# Nanobody design against a molybdopterin synthase sulfur carrier subunit

The target is the molybdopterin synthase sulfur carrier subunit from a Gemmatimonadota bacterium.

Target sequence: MSLRVQTLLFAAYRDLAGTGSVEVDLRDGATVADLVSALRSRGGGFARLPEQPAVAVNHRYARPDRPLSAGDEVALIPPVAGG

Starting nanobody (numbered sequentially along the chain): QVQLQESGGGLVQAGGSLRLSCAASGNIRSLILMGWYRQAPGKEREFVAAIMLDGDTTYADSVKGRFTISRDNAKNTVYLQMNSLKPEDTAVYYCASILGGYWGQGTQVTVSS

The two are predicted to dock like this:
């Protein structure tokens, strides 16, 4: 079984990846860390995403070991400039 | 605590335009990343657009080029300008504090053929 999650990218992360939204297919049991690794493995600008970005799952910050479920919305939160 | 109140929904013909507003109050950290989501009958709620406090925007592919999200930080208000509306845009539109986990009550948008 696999799961599909939508990943939202903002600011510098969107610019690096060339898109603000991407759907990612993952194995059952995949975590936030596995999602970030899968994104970086796409190559090109995705490979320049940080290895451990701040991540929100369904509007709440999540740790790298948090498991994902089908239909989850994930957001990679860049550092807030000027803040 | 955050309060969000949407307005500006209604009935519009295909090809028409509407502008939604979301008046927000609460701590600034909960308002850093604001967005619009929508839910059509029988479907799950889906992401439409988001805007960061500094004005940076991200859109779902289905609305790129037709919808524009903006914000007025002096008024703590987020807007969604919807142009070239299609019947498939019919939904309840929700304002959200994406990092805060808060939602408005929704405003109905109906696009007739």
């Amino acid at each position: 079984m696999s799961l599909r999650v939508q990943t939202l990218l903002f600011a510098a992360y969107r610019d690096l990846a060339g898109t603000g939204s991407v759907e990612v297919d993952l194995r059952d049991g995949a975590t936030v860390a596995d999602l970030v690794s899968a994104l970086r493995s796409r190559g090109g600008g995705f490979a320049r995403l940080p290895e451990q970005p701040a991540v929100a799952v369904n509007h709440r910050y999540a740790r790298p070991d948090r498991p994902l479920s089908a239909g989850d919305e994930v957001a990679l939160i860049p550092p807030v400039a000027g803040g | 605590q955050v309060q969000l109140q949407e307005s500006g929904g209604g009935l519009v013909q295909a090809g028409g335009s509407l502008r939604l507003s979301c008046a927000a109050s609460g701590n600034i950290r909960s308002l850093i990343l604001m967005g619009w989501y929508r839910q059509a009958p029988g479907k799950e709620r889906e992401f439409v657009a988001a805007i960061m406090l500094d004005g940076d925007t991200t859109y779902a592919d289905s609305v790129k080029g037709r919808f524009t999200i903006s914000r007025d930080n002096a008024k703590n208000t987020v807007y969604l300008q919807m142009n070239s509306l299609k019947p498939e845009d019919t939904a309840v539109y929700y304002c959200a504090s994406i990092l805060g986990g808060y939602w408005g009550q929704g405003t109905q948008v109906t696009v007739s053929s």

All structures and binding outcomes here are computed predictions, not measurements.

## Trial 1: I32T, L33F

The predicted effect of I32T with L33F is weaker binding than the starting nanobody, which remains the working design. In CDR1, Ile32 rests against the target's Val80 and Leu33 against its Phe10. Threonine makes one nonpolar contact partly polar, while phenylalanine adds bulk at the other. Either could be unwelcome, but the variant cannot be placed reliably on the target.

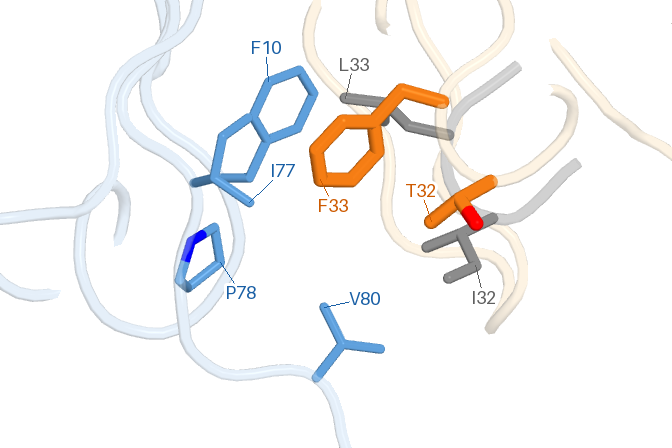
L33F and I32T near target Phe10, Ile77, Pro78 and Val80, with old side chains gray, new ones orange and target residues blue. Dashes in these pictures mark polar contacts in a single prediction; the text goes by what most predictions agree on, which may be fewer bonds.

## Trial 2: L33I, T58I, I98L, L99R

Under L33I, T58I, I98L and L99R, predicted affinity goes down. In the working design, Thr58 of CDR2 hydrogen-bonds to the backbone of target Leu9. In CDR3, Ile98 meets the target's His59, and Leu99 its Tyr61 and Ile77. Arginine brings a charge to that last, largely hydrophobic patch. With these changes combined and no dependable model of the complex, the cause stays open.

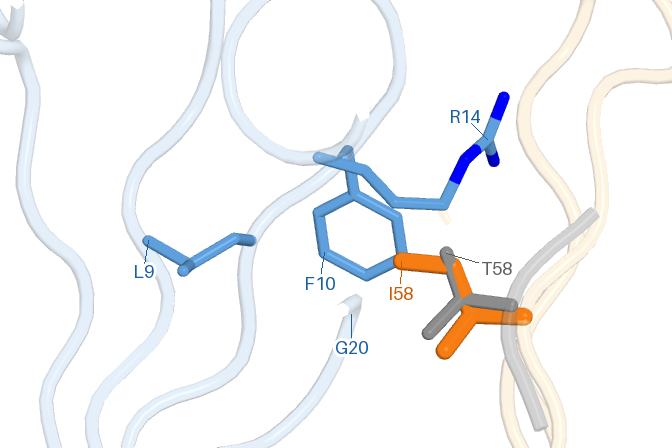
T58I beside target Leu9, Phe10, Arg14 and Gly20.

## Trial 3: D56N, L99F

Compared with the working design, the binder carrying D56N and L99F shows a predicted loss of affinity. Asp56 in CDR2 forms a salt bridge with target Arg14 and a hydrogen bond to the backbone of target Ala11. Asparagine has a similar shape but lacks the charge, and phenylalanine may crowd the space Leu99 fills. Both explanations are inferences, since the variant's position is uncertain.

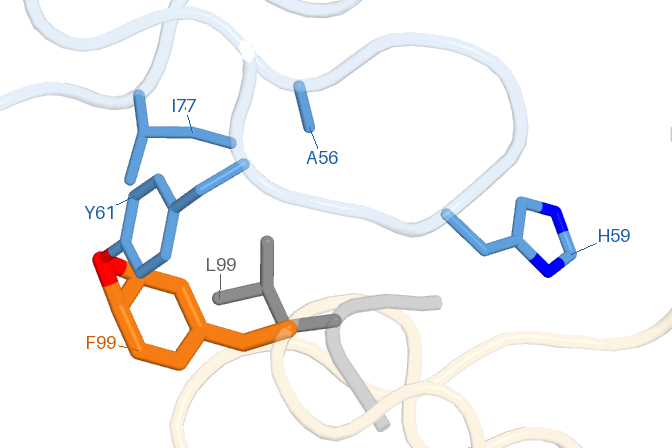
L99F among target Ala56, His59, Tyr61 and Ile77.

## Trial 4: M52W, I98S

Modelled binding strength for the M52W and I98S variant seems lower than for the working design. Met52 in CDR2 lies against target Pro78, where a rigid tryptophan may be too large. Serine gives up most of the nonpolar surface that Ile98 offers target His59. No trustworthy complex emerges to separate these possibilities.

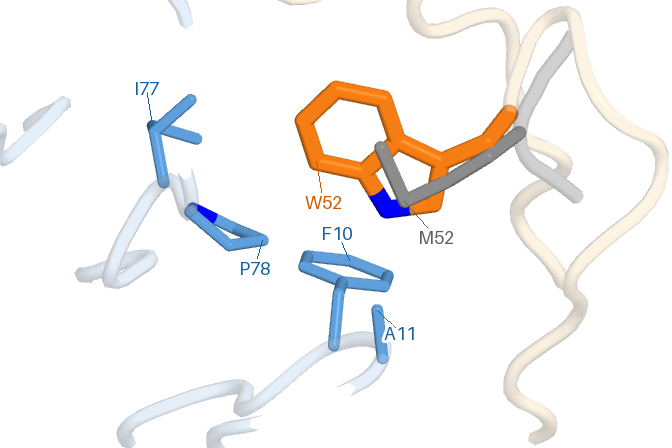
M52W near target Phe10, Ala11, Ile77 and Pro78.

## Trial 5: L33F, A50Y

In our computational screen, L33F with A50Y is predicted to weaken binding. The binder's Leu33 and Ala50 both touch target Phe10. Placing aromatic rings at both positions plausibly overfills the space that receives the target's own ring, although the new arrangement is too uncertain to show a clash.

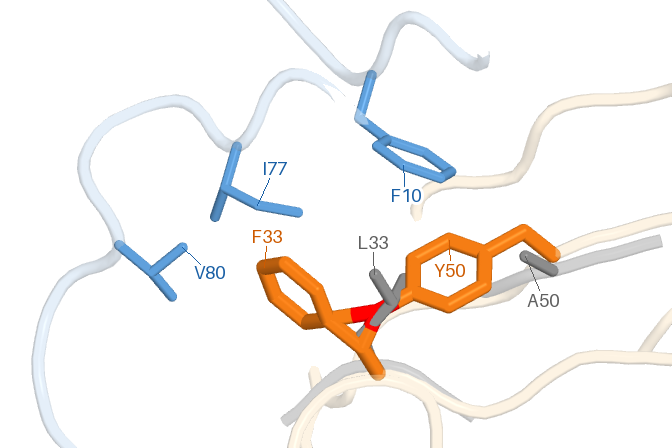
L33F and A50Y with target Phe10, Ile77 and Val80.

## Trial 6: L33M, D56E

L33M and D56E together reduce predicted binding relative to the working design. Methionine keeps a hydrophobic partner for target Phe10 but is more flexible than leucine. Glutamate keeps the negative charge but extends it by a carbon, which may prevent it from reaching both Arg14 and the Ala11 backbone on the target. The prediction settles on no clear binding mode.

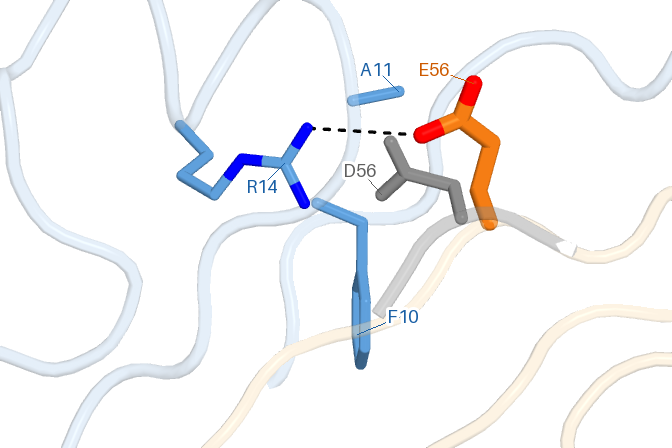
D56E beside target Phe10, Ala11 and Arg14.

## Trial 7: D56V, L99V

With D56V and L99V, computed affinity falls. Valine can make neither the salt bridge nor the side-chain hydrogen bond of binder Asp56. It is also shorter than Leu99 and may fall short of the target's Tyr61 and Ile77. The variant has no reliable placement, so either change could be responsible.

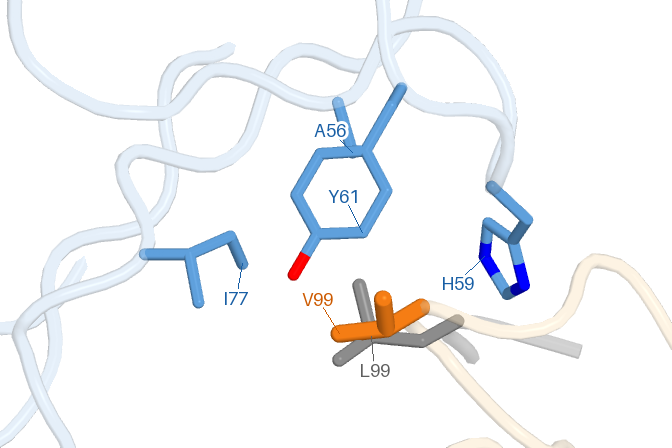
L99V near target Ala56, His59, Tyr61 and Ile77.

## Trial 8: A96T, G100L

Relative to the working design, the binder with A96T and G100L is predicted to lose affinity. Ala96 and Gly100 in CDR3 only graze target His59, and the variant yields no credible complex. Such light contacts do not explain the loss, though larger side chains might alter the loop's shape.

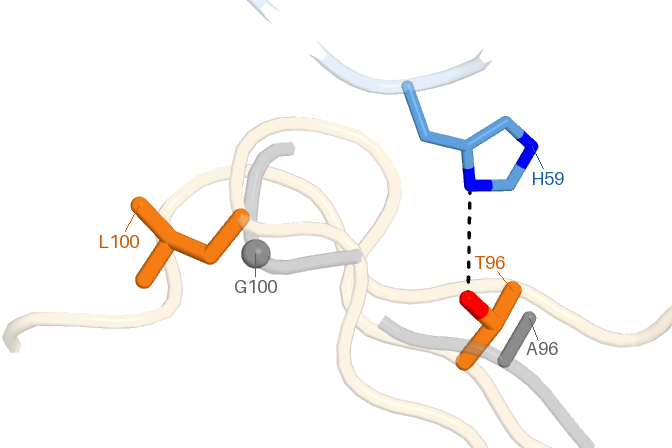
A96T and G100L near target His59.

## Trial 9: L33I, T58I

Predicted binding strength for the L33I and T58I variant is higher, and it becomes the working design. Ile33 keeps the contact with target Phe10. Ile58 gives up threonine's hydrogen bond to the target's Leu9 backbone, but still meets its Phe10 and Gly20 and now reaches Leu8. Broader hydrophobic contact seems to outweigh the lost bond, though neither change is tested alone.

Both changes were also in trial 2, so the loss there points to I98L, L99R or the two together.

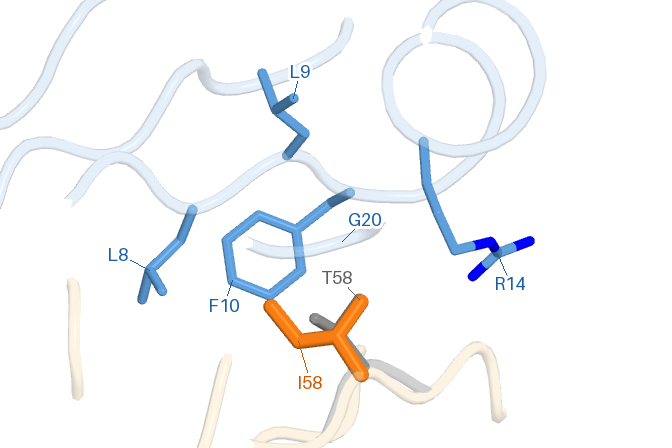
T58I against target Leu8, Leu9, Phe10, Arg14 and Gly20.

## Trial 10: L31F, T57S

In the computational screen, L31F with T57S is predicted to strengthen binding, and both join the working design. Position 31 in CDR1 has no persistent contact with the target before or after. Position 57 in CDR2 hydrogen-bonds to target Arg14 through its backbone, which serine does just as threonine did. The contacts do not explain the gain.

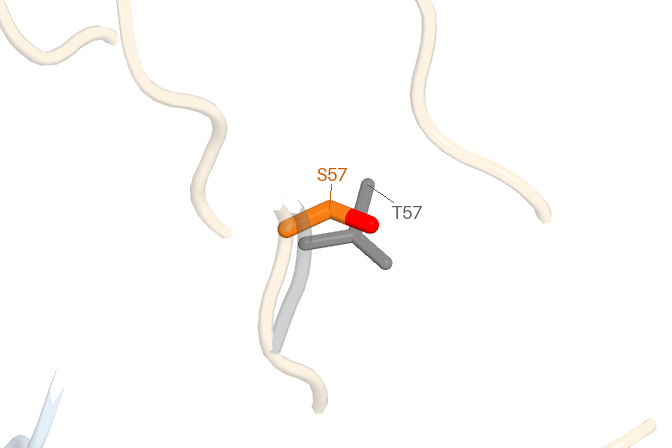
T57S, with no target residue close enough to be drawn.

## Trial 11: A50G, A96L

The effect of A50G with A96L is a large drop in predicted binding. Without the methyl group of Ala50, the binder retains only a glancing contact with target Phe10 at that position. Leu96 now presses against target His59, but the binder's Ile98 loses its own contact there. The variant appears to loosen the fit around Phe10 while merely exchanging partners at His59.

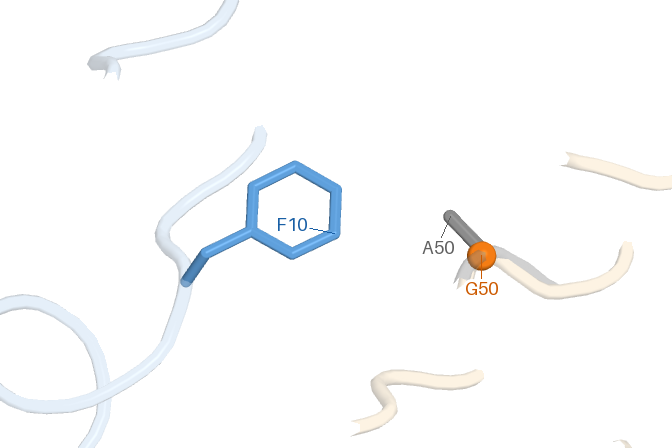
A50G next to target Phe10.

## Trial 12: M52F, D54E, G55T, G100R

Under M52F, D54E, G55T and G100R, predicted affinity goes up, and all four enter the working design. Met52 by now touches the target's Phe10 and Pro78. Phe52 keeps these and adds Ala11, with a flat ring well suited to those nonpolar neighbours. Binder positions 54 and 55 still make no lasting target contact, and Arg100, like the glycine before it, only brushes target His59. M52F is the most visible explanation, but it is not isolated.

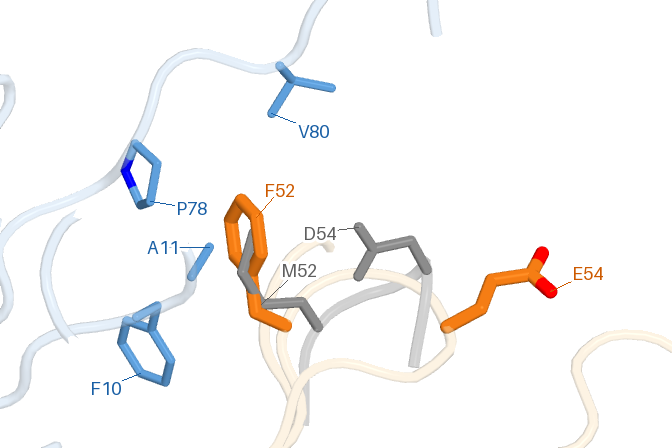
M52F and D54E with target Phe10, Ala11, Pro78 and Val80.

## Trial 13: D56S, R100K

In comparison to the working design, the binder carrying D56S and R100K shows a large predicted loss of affinity. The nanobody shifts on the target, and neither Ser56 nor Lys100 holds a stable contact. Gone are the salt bridge to target Arg14 and the hydrogen bond and close fit with target Ala11. Since Arg100 had only a marginal contact, losing Asp56 is the likelier cause.

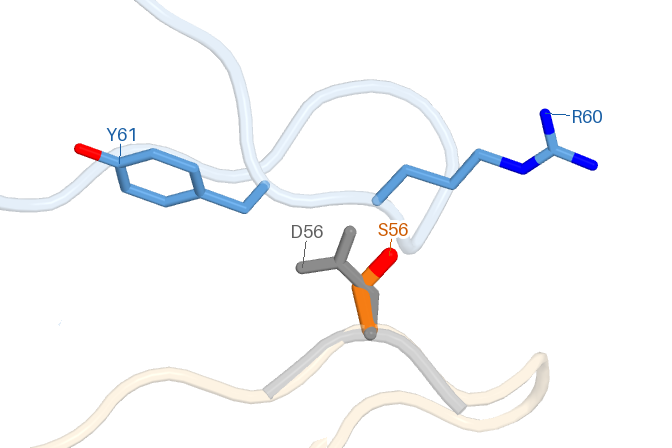
D56S, with the old binder laid onto the new pose and target Arg60 and Tyr61 drawn.

## Trial 14: I98V, G101Q

Computed binding strength for the I98V and G101Q variant seems lower than for the working design. Val98 still meets target His59, though with a smaller side chain. In CDR3, Gln101 lies against target Arg60, whereas Gly101 only skimmed His59. The new contact may not repay a looser fit at position 98 or the loss of glycine's flexibility.

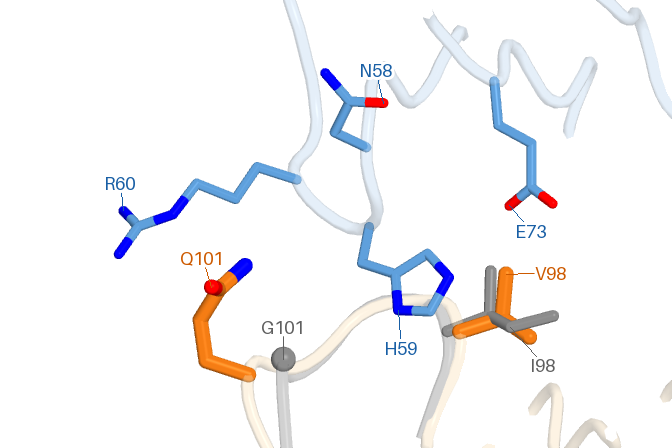
G101Q and I98V near target Asn58, His59, Arg60 and Glu73.

## Trial 15: F52L, S57K, I98N, G101T

The combination of F52L, S57K, I98N and G101T is predicted to weaken binding sharply. Leucine removes the ring that spans the target's Phe10, Ala11 and Pro78, and lysine adds a positive charge near its Arg14. Asparagine makes the partner of target His59 polar, while threonine restricts the CDR3 backbone. Without a convincing model of the complex, these effects cannot be ranked.

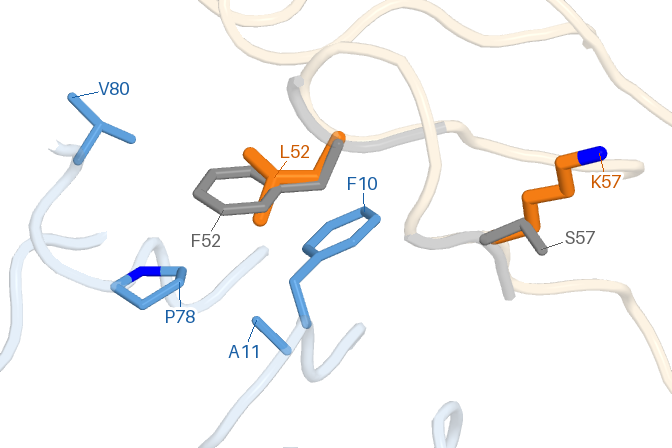
F52L and S57K with target Phe10, Ala11, Pro78 and Val80.

## Trial 16: F52L, L53G, L99R, G101D

F52L, L53G, L99R and G101D together greatly reduce predicted binding. The binder again loses the Phe52 ring, along with the faint contact of Leu53 with target Val80. Arginine replaces the hydrophobic partner of the target's Tyr61 and Ile77, and aspartate adds another charge to CDR3. Loss of nonpolar contact is a plausible cause, but where this variant sits is unresolved.

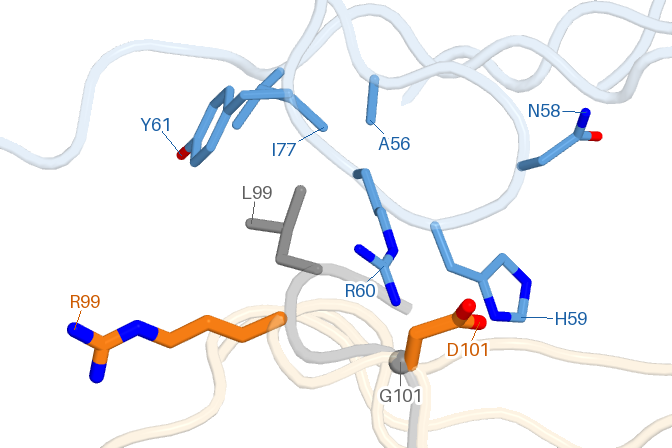
L99R and G101D, laid onto the earlier design's pose, near target Ala56, Asn58, His59, Arg60, Tyr61 and Ile77.

## Trial 17: A96L, S97K

Under A96L and S97K, predicted affinity drops steeply. The binder's Ala96 and Ser97 are small residues at the fringe of target His59. Larger ones may disturb the base of CDR3, in keeping with the lost Ile98 contact in trial 11. No reliable structure supports that inference here.

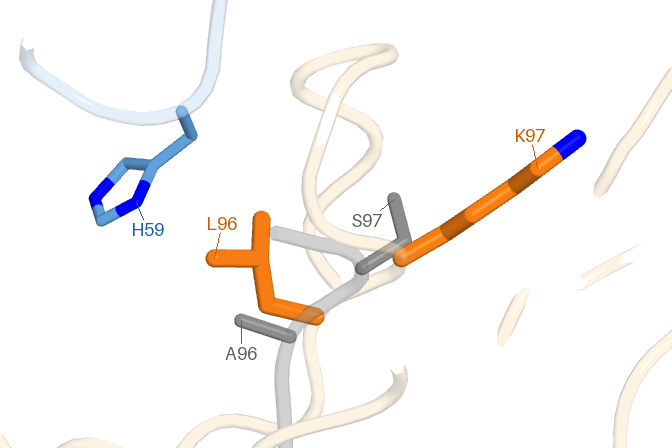
A96L and S97K beside target His59.

## Trial 18: D56I, I98N

Against the working design, the binder carrying D56I and I98N shows a large predicted loss of affinity. Isoleucine cannot pair with the target's Arg14 or hydrogen-bond to its Ala11 backbone, and asparagine offers its His59 less nonpolar surface. Both changes appear to mismatch their surroundings, though the complex cannot be modelled with confidence.

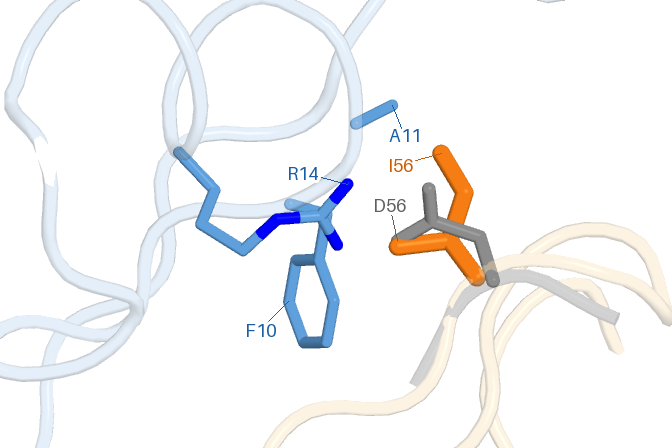
D56I, laid onto the earlier design's pose, near target Phe10, Ala11 and Arg14.

## The final design

The best design overall comes from trial 12 and carries L31F, L33I, M52F, D54E, G55T, T57S, T58I and G100R. It is predicted to bind far better than the starting nanobody, with a confidently modelled interface.

Final sequence: QVQLQESGGGLVQAGGSLRLSCAASGNIRSFIIMGWYRQAPGKEREFVAAIFLETDSIYADSVKGRFTISRDNAKNTVYLQMNSLKPEDTAVYYCASILRGYWGQGTQVTVSS

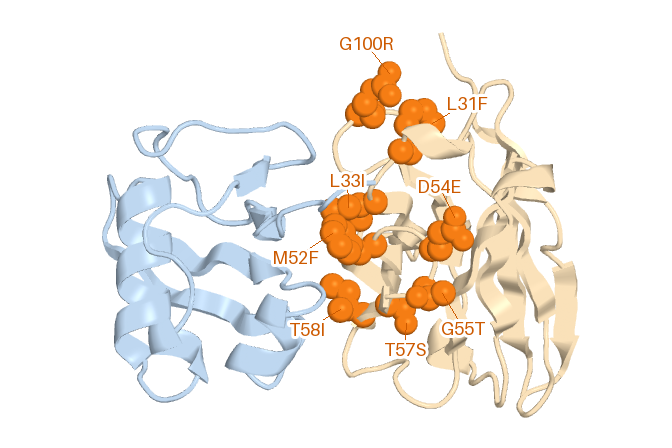
The whole final complex, with the target pale blue, the binder pale orange and side chains that differ from the start as orange spheres.

## What the target wants from a binder

The predictions favor a close hydrophobic fit around target Phe10, supplied by the binder's Ile33, Ala50, Phe52 and Ile58. Phe52 also covers the target's Ala11 and Pro78, and Ile58 its Leu8, Arg14 and Gly20. Nearby, binder Phe47 meets target Leu8, and binder Ile32 meets target Val80. Size appears to matter: variants with phenylalanine or methionine at 33, glycine or tyrosine at 50, or tryptophan or leucine at 52 all fare worse.

They also favor aspartate at binder position 56, pairing with the target's Arg14 and Ala11 backbone. Every variant replacing it is predicted to bind less well, even with glutamate. Position 57 contributes through its backbone and accepts serine or threonine.

Around target His59, the models favor keeping binder Ile98, with Leu99 against the target's neighbouring Tyr61 and Ile77. Framework residues Tyr37 and Trp103, never varied, also contact His59, and Tyr37 hydrogen-bonds to both it and target Glu73. The predictions argue against enlarging binder positions 96, 97 and 101, and against polar, charged or reshaped side chains at 98 and 99. Since every trial combines changes, these preferences are inferred from patterns, with no residue tested alone.